# Edits to a minibinder against a Pseudomonas DUF1064 protein

The target was a DUF1064 domain-containing protein from Pseudomonas.

Target sequence: MEYQRYLNLKLMLRAGEITDLQRQVPYELTAGGIHICTYVADFVYKKQDVTVVEDVKGFRTPEYRLKRRLMRDILGIEILETGRVRKPKKASP

Starting binder sequence: SEEERKRRQALEVLRILLDAFAGEEEEEEEIYEELYRKAERNPHVFLRIMKRLLFDRDVSREEFERLIEGYSEEDRRDARIAYEVYKRYRRRRQ

In silico complex, binder last:
Amino acid sequence: MEYQRYLNLKLMLRAGEITDLQRQVPYELTAGGIHICTYVADFVYKKQDVTVVEDVKGFRTPEYRLKRRLMRDILGIEILETGRVRKPKKASP
Amino acid sequence: SEEERKRRQALEVLRILLDAFAGEEEEEEEIYEELYRKAERNPHVFLRIMKRLLFDRDVSREEFERLIEGYSEEDRRDARIAYEVYKRYRRRRQ
Repeated sequence: MEYQRYLNLKLMLRAGEITDLQRQVPYELTAGGIHICTYVADFVYKKQDVTVVEDVKGFRTPEYRLKRRLMRDILGIEILETGRVRKPKKASP
Repeated sequence: SEEERKRRQALEVLRILLDAFAGEEEEEEEIYEELYRKAERNPHVFLRIMKRLLFDRDVSREEFERLIEGYSEEDRRDARIAYEVYKRYRRRRQ
């Protein structure tokens, strides 16, 4: 899934829908002068002048959930989760 | 001051890490609150301990004792309580 998403993002890059596509981007999470952990984003790019930080197959392990919270609370970054969608229970009768 | 700002940030992140240990069980919440109060004396020390326990794969008792070897007796005693909580957390995840 990550590789398939990468191919799709490359097509979007060529079409001009995004810019500055990067893979495997580390974010250092530091608090009080102490390095806590490193979060590695699958992709980072710009879309409509907004930086998007994306995680593909964001399995919600306890470790991932903790890093997601730290990204928000330390860096102010909300992660876009793609590649796995729990089908909403919106199925009609 | 900058030192007070760093201390405040350390305490805020330490709370986040301890919440990750607590899970949903109320009986353990009281233990975690007591641990947080003890950690307020040396929040940077406890941050180093907690990040190692949460983000490293598996911390053996011998590795842990080496990690805390340079701390005061009181801090080592409190850190060992955190290690026992960590072992319960790991067991539940496995």

All structures and effects on binding described here were computed, and none was tested by experiment.

## Step 1: K51S

Binder K51, in helix 3, lay along target strand residues I34, H35 and I36 and hydrogen-bonded to the H35 backbone. Replacing it with serine was expected to help, and the edit was kept. S51 touched only I36. Since the design improved despite losing contacts, a small side chain may have let the helix settle more comfortably against the strand.

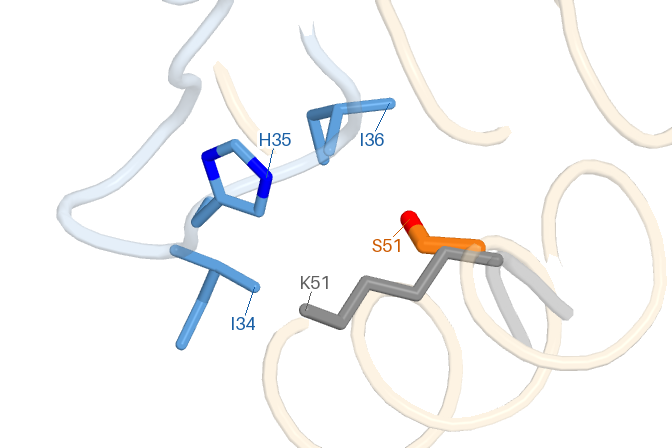
K51S beside target I34, H35 and I36, with the old side chain in gray, the new one in orange and target residues in blue. Dashes in these pictures mark polar contacts in a single prediction; the description keeps to bonds found in a majority of the models.

## Step 2: V13L and A20I

Both edits enlarged side chains in binder helix 1, where V13 met target A31, I36 and I74, and A20 met target L66. The pair was expected to hurt badly and was dropped. No reliable model of the complex emerged. Crowding was a plausible cause, though it could not be assigned to either position.

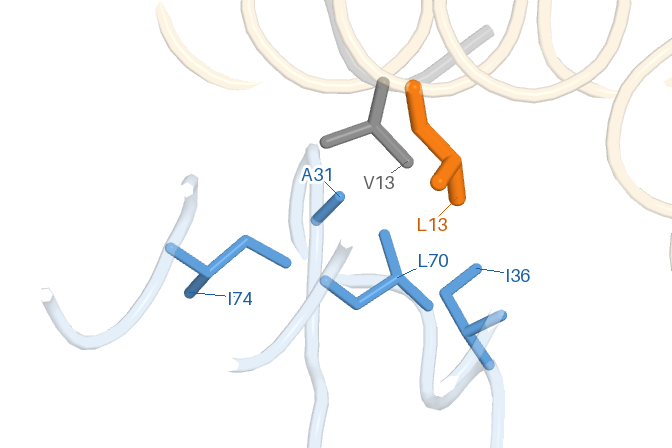
V13L with target A31, I36, L70 and I74.

## Step 3: Q9E and H44E

Binder Q9 in helix 1 rested against target A31, and H44 in helix 3 against G32 and I34. Each hydrogen-bonded to the backbone of the target's loop residue G32. Together, the two glutamates were expected to help, and both joined S51 in the best design so far.

E9 only grazed A31 and G32 in this model, although later models restored the A31 contact and the hydrogen bond. E44 kept just I34. These contacts did not explain the gain.

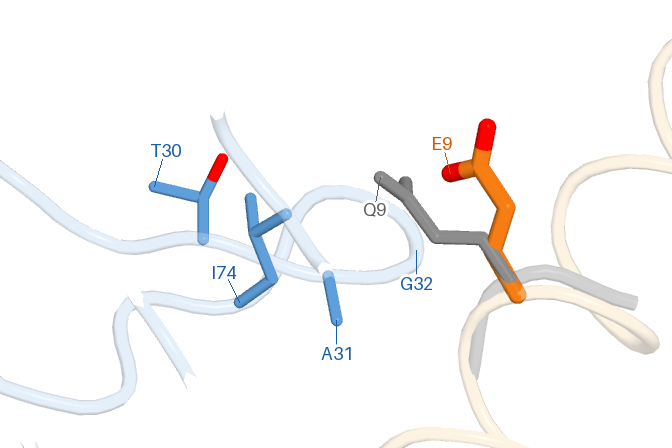
Q9E near target T30, A31, G32 and I74.

## Step 4: L17F and S51Y

Aromatic rings replaced binder L17, which touched target L66 from helix 1, and S51, which touched target I36. This combination was expected to hurt severely, so neither edit was retained. The binder could not be placed with confidence. Tyrosine may have been too large for a site where shortening lysine had been favorable, but this step did not separate the two edits.

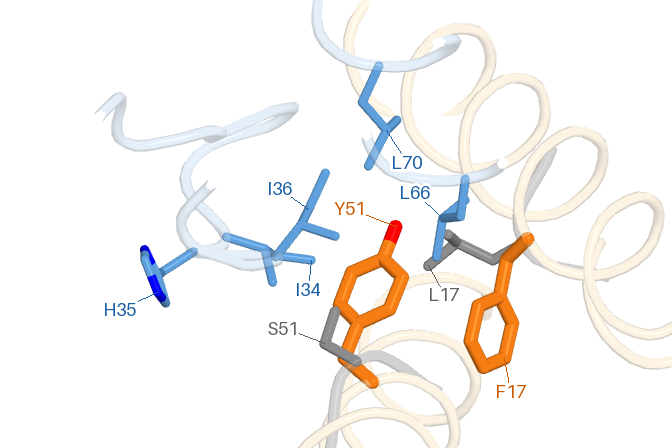
S51Y and L17F among target I34, H35, I36, L66 and L70.

## Step 5: L17Q

Here the binder leucine facing target L66 became glutamine, with nothing else altered. That alone was expected to hurt greatly, and leucine stayed. Q17 still reached L66, so the likely problem was chemical: a polar amide pays to shed its water, and a leucine side chain offers no hydrogen bonds in return.

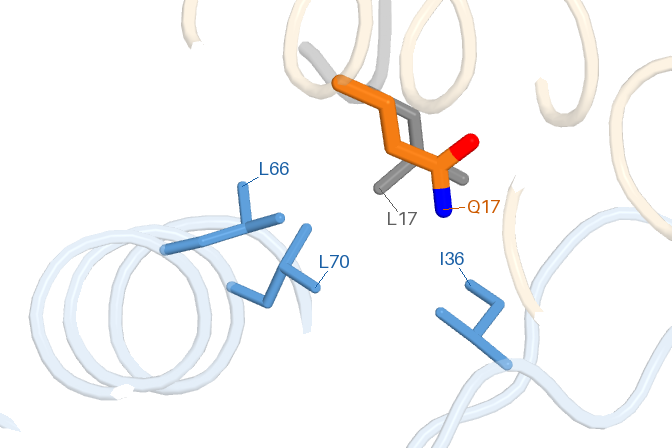
L17Q facing target I36, L66 and L70.

## Step 6: L17F and R93Q

Phenylalanine again replaced binder L17 opposite target L66, while glutamine replaced R93, a helix 5 residue that brushed target E63. The pair was expected to make little difference and was not adopted.

F17 leaned on target I36 instead of L66, and Q93 met P62. Elsewhere, binder D19 gained a salt bridge with target R69, while V13 lost I74. Position 17 could apparently accept a larger hydrophobic group, which made S51Y the stronger suspect in step 4.

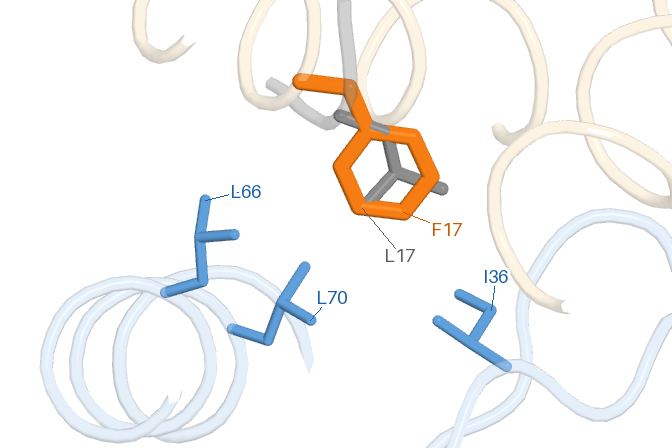
L17F alongside target I36, L66 and L70.

## Step 7: A20L

Binder A20, whose methyl group sat against target L66, was enlarged to leucine. The edit was expected to hurt and was set aside. L20 hardly reached L66, binder I16 lost target L70 and D73, and binder F55 lost L70. The extra bulk probably propped the binder away from the target helix, a reading also consistent with the A20I design in step 2.

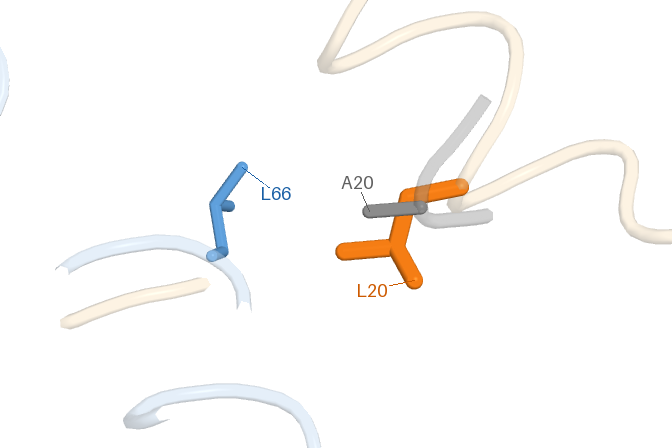
A20L next to target L66.

## Step 8: L17A and S51T

This step trimmed binder L17, the partner of target L66, and added a methyl group to S51, beside target I36. Together they were expected to hurt heavily, and both were discarded. The modeling gave no trustworthy arrangement of the two proteins. Alanine may have left a hydrophobic gap, or branched threonine may have crowded the strand, or both.

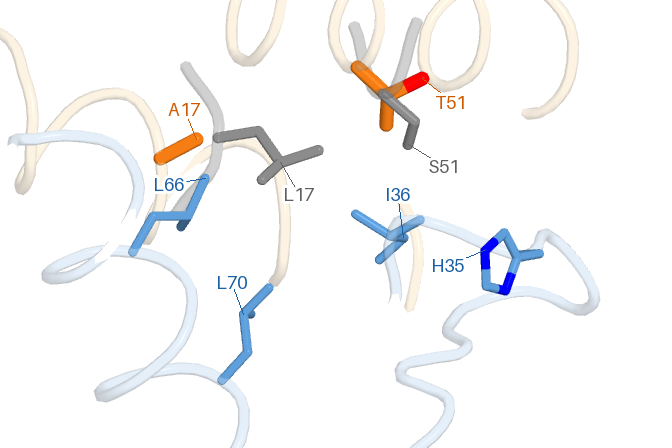
L17A and S51T with target H35, I36, L66 and L70.

## Step 9: S51E

Glutamate replaced binder S51, whose only target contact was I36. This single edit was expected to hurt sharply, so serine remained. No dependable bound structure was found. A longer, negatively charged side chain probably fitted poorly beside isoleucine, and unlike the original lysine it could not donate a hydrogen bond to the strand's backbone.

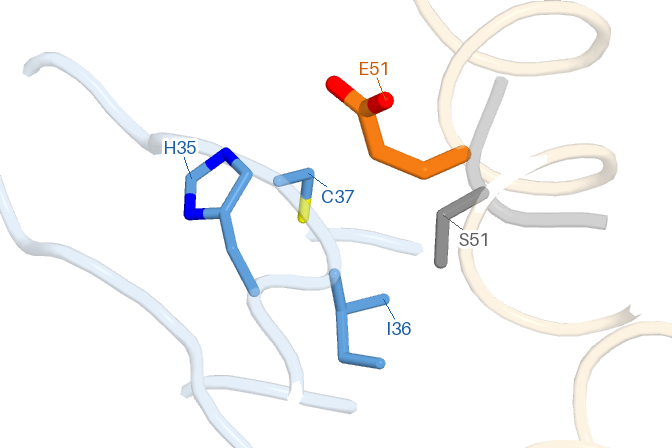
S51E beside target H35, I36 and C37.

## Step 10: S51K and F55L

Binder position 51, next to target I36, returned to lysine, and F55 became leucine. From helix 3, the F55 ring had spanned target strand residues I36 and C37 and helix residues E63, L66, K67 and L70.

The result was expected to hurt a great deal and was not carried forward. The binder's placement became uncertain. Lysine had been only plainly less favorable than serine in step 1, so losing the ring probably contributed, although F55L was not tested alone.

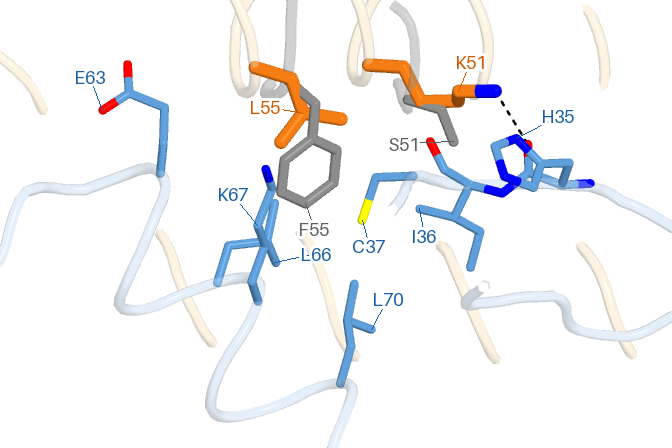
F55L and S51K amid target H35, I36, C37, E63, L66, K67 and L70.

## Step 11: F55D

Aspartate took the place of the binder ring that bridged target I36 and C37 to the helix around L66. It was expected to hurt substantially, and F55 was retained.

The binder moved to a different position. D55 touched target C37 and hydrogen-bonded to H35 and the T38 backbone, while binder F21 found L66 and Y89 found P62. However, binder K6 lost G32, V13 lost I74 and L47 lost I36. The new polar bonds apparently could not replace a hydrophobic anchor between strand and helix.

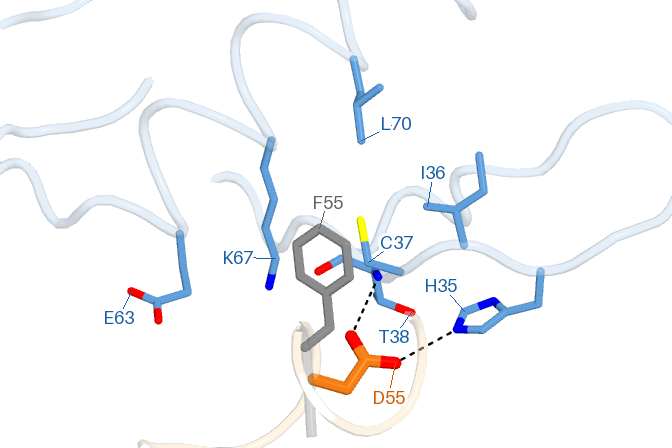
F55D with target H35, I36, C37, T38, E63, K67 and L70.

## Step 12: A10I and D58E

Binder A10, in helix 1, made only glancing contact with target A31 and G32, and loop residue D58 had no consistent target partner. These edits were expected to help, and both entered the best design so far. I10 sat against A31 and G32, while E58 remained unengaged. Filling spare room at the target loop was the likelier explanation, though the edits were not separated.

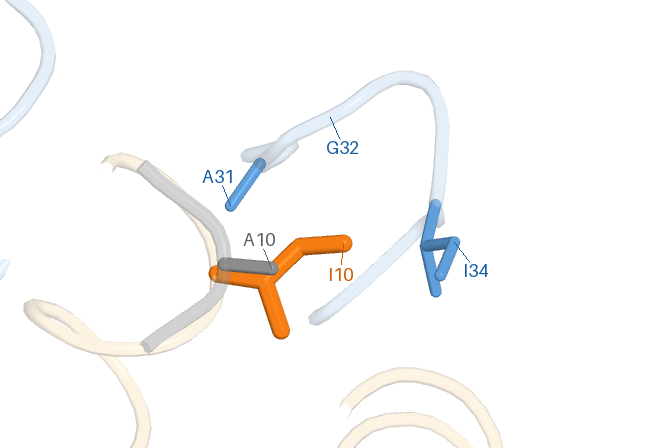
A10I against target A31, G32 and I34.

## Step 13: E9D, L17F, D19Y and F55I

Binder E9 touched target A31 and hydrogen-bonded to the G32 backbone, L17 met L66, and D19 skimmed R69. F55 contacted I36, C37, L66, K67 and L70. Changing all four was expected to hurt markedly, and none of the edits was kept.

D9 barely reached the loop, F17 touched I36 and L66, and Y19 had no lasting partner. I55 merely brushed E63. Binder L54 gained target C37 and E63, and Y89 hydrogen-bonded to the P62 backbone. The emptied F55 site was a likely contributor, but the shorter residue at position 9 may also have mattered.

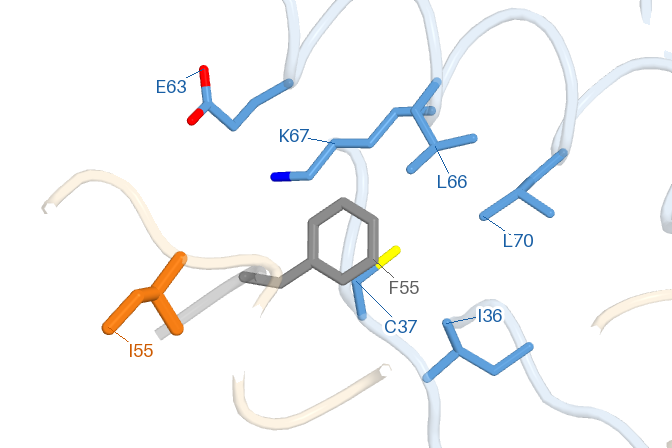
F55I among target I36, C37, E63, L66, K67 and L70.

## Step 14: D19E, Y36M, S51A and L54M

Binder D19 lay just within reach of target R69, and the binder's own Y36, in helix 2, had no regular target contact. S51 touched target I36, while L54 grazed E63 and L66. As a group, the edits were expected to help, and all four were carried forward.

E19 formed a salt bridge with R69, plausibly thanks to its extra length. A51 kept I36, offering it a small nonpolar neighbor. M54 grazed only L66, M36 stayed out of the interface, and F55 lost target L70. No single edit could be credited.

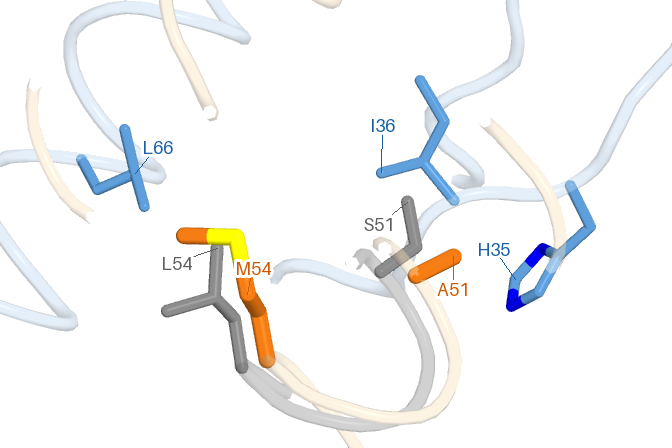
S51A and L54M near target H35, I36 and L66.

## Step 15: K6Y, E9M, E19I and F55Y

Binder K6 touched target G32, E9 met A31 and hydrogen-bonded to G32, and E19 paired with R69. F55 rested on I36, C37, L66 and K67. The four replacements were expected to hurt severely and were dropped. No convincing complex was obtained. Isoleucine could not keep the salt bridge, and tyrosine brought a hydroxyl to a largely hydrophobic site, but the cause remained unresolved.

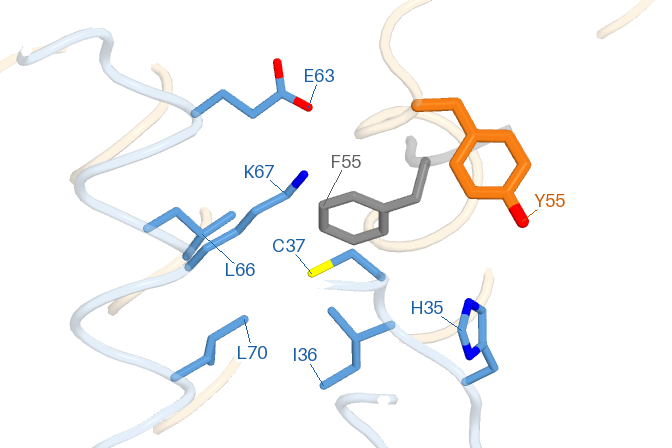
F55Y with target H35, I36, C37, E63, L66, K67 and L70.

## Step 16: L17V and E44D

Each edit shortened a binder side chain: L17 opposite target L66, and E44 opposite target I34. The two were expected to hurt badly, leaving the best design so far unchanged. V17 had no persistent target contact and D44 only skimmed I34, although binder I10 picked up I34. Lost reach at either site, or both, probably outweighed that addition.

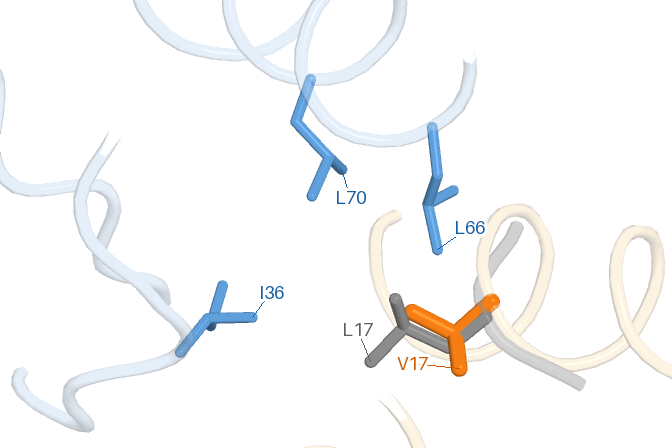
L17V opposite target I36, L66 and L70.

## The final design

The best design overall came from step 14 and carried Q9E, A10I, D19E, Y36M, H44E, K51A, L54M and D58E. Its interface was modeled with confidence, and it was predicted to bind far better than the starting design.

Final binder sequence: SEEERKRREILEVLRILLEAFAGEEEEEEEIYEELMRKAERNPEVFLRIMARLMFDREVSREEFERLIEGYSEEDRRDARIAYEVYKRYRRRRQ

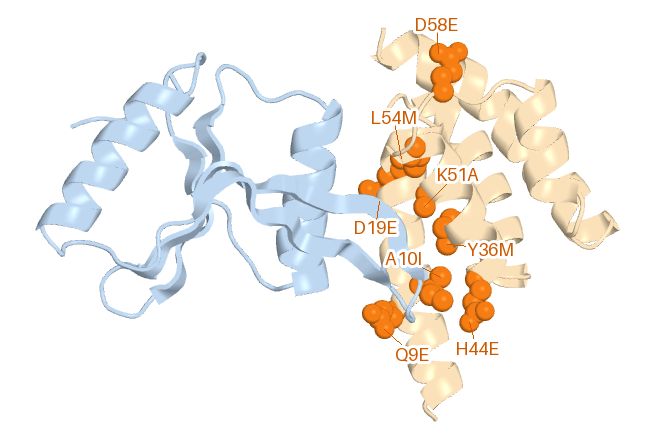
The final complex, with the target in pale blue, the binder in pale orange and side chains that differ from the start as orange spheres.

## What this target wants from a binder

The predictions favored hydrophobic coverage of the target's I34–C37 strand and the neighboring helix face of L66, L70 and I74. Binder F55 linked the two surfaces, and every design that replaced it fared far worse, though only aspartate was tested alone. Position 17 favored a hydrophobic side chain long enough to reach the target. Leucine served, phenylalanine was tolerated alongside R93Q, glutamine was strongly disfavored, and alanine and valine appeared only in much poorer designs. Binder V13, I16 and L47 completed this surface, with R48 resting on target I34.

Small residues were favored at binder positions 20 and 51: alanine against target L66, and serine or alanine against I36. The models argued against added bulk at either site, and especially against glutamate at 51.

Around the edges, the preferred design placed K6, E9 and I10 on the target's A31–G32 turn and E44 against I34. It also formed salt bridges from binder E19 to target R69 and from R93 to E63. These features were never tested singly, so they had weaker support. Overall, the predictions favored keeping charges at the rim and a close-fitting nonpolar center.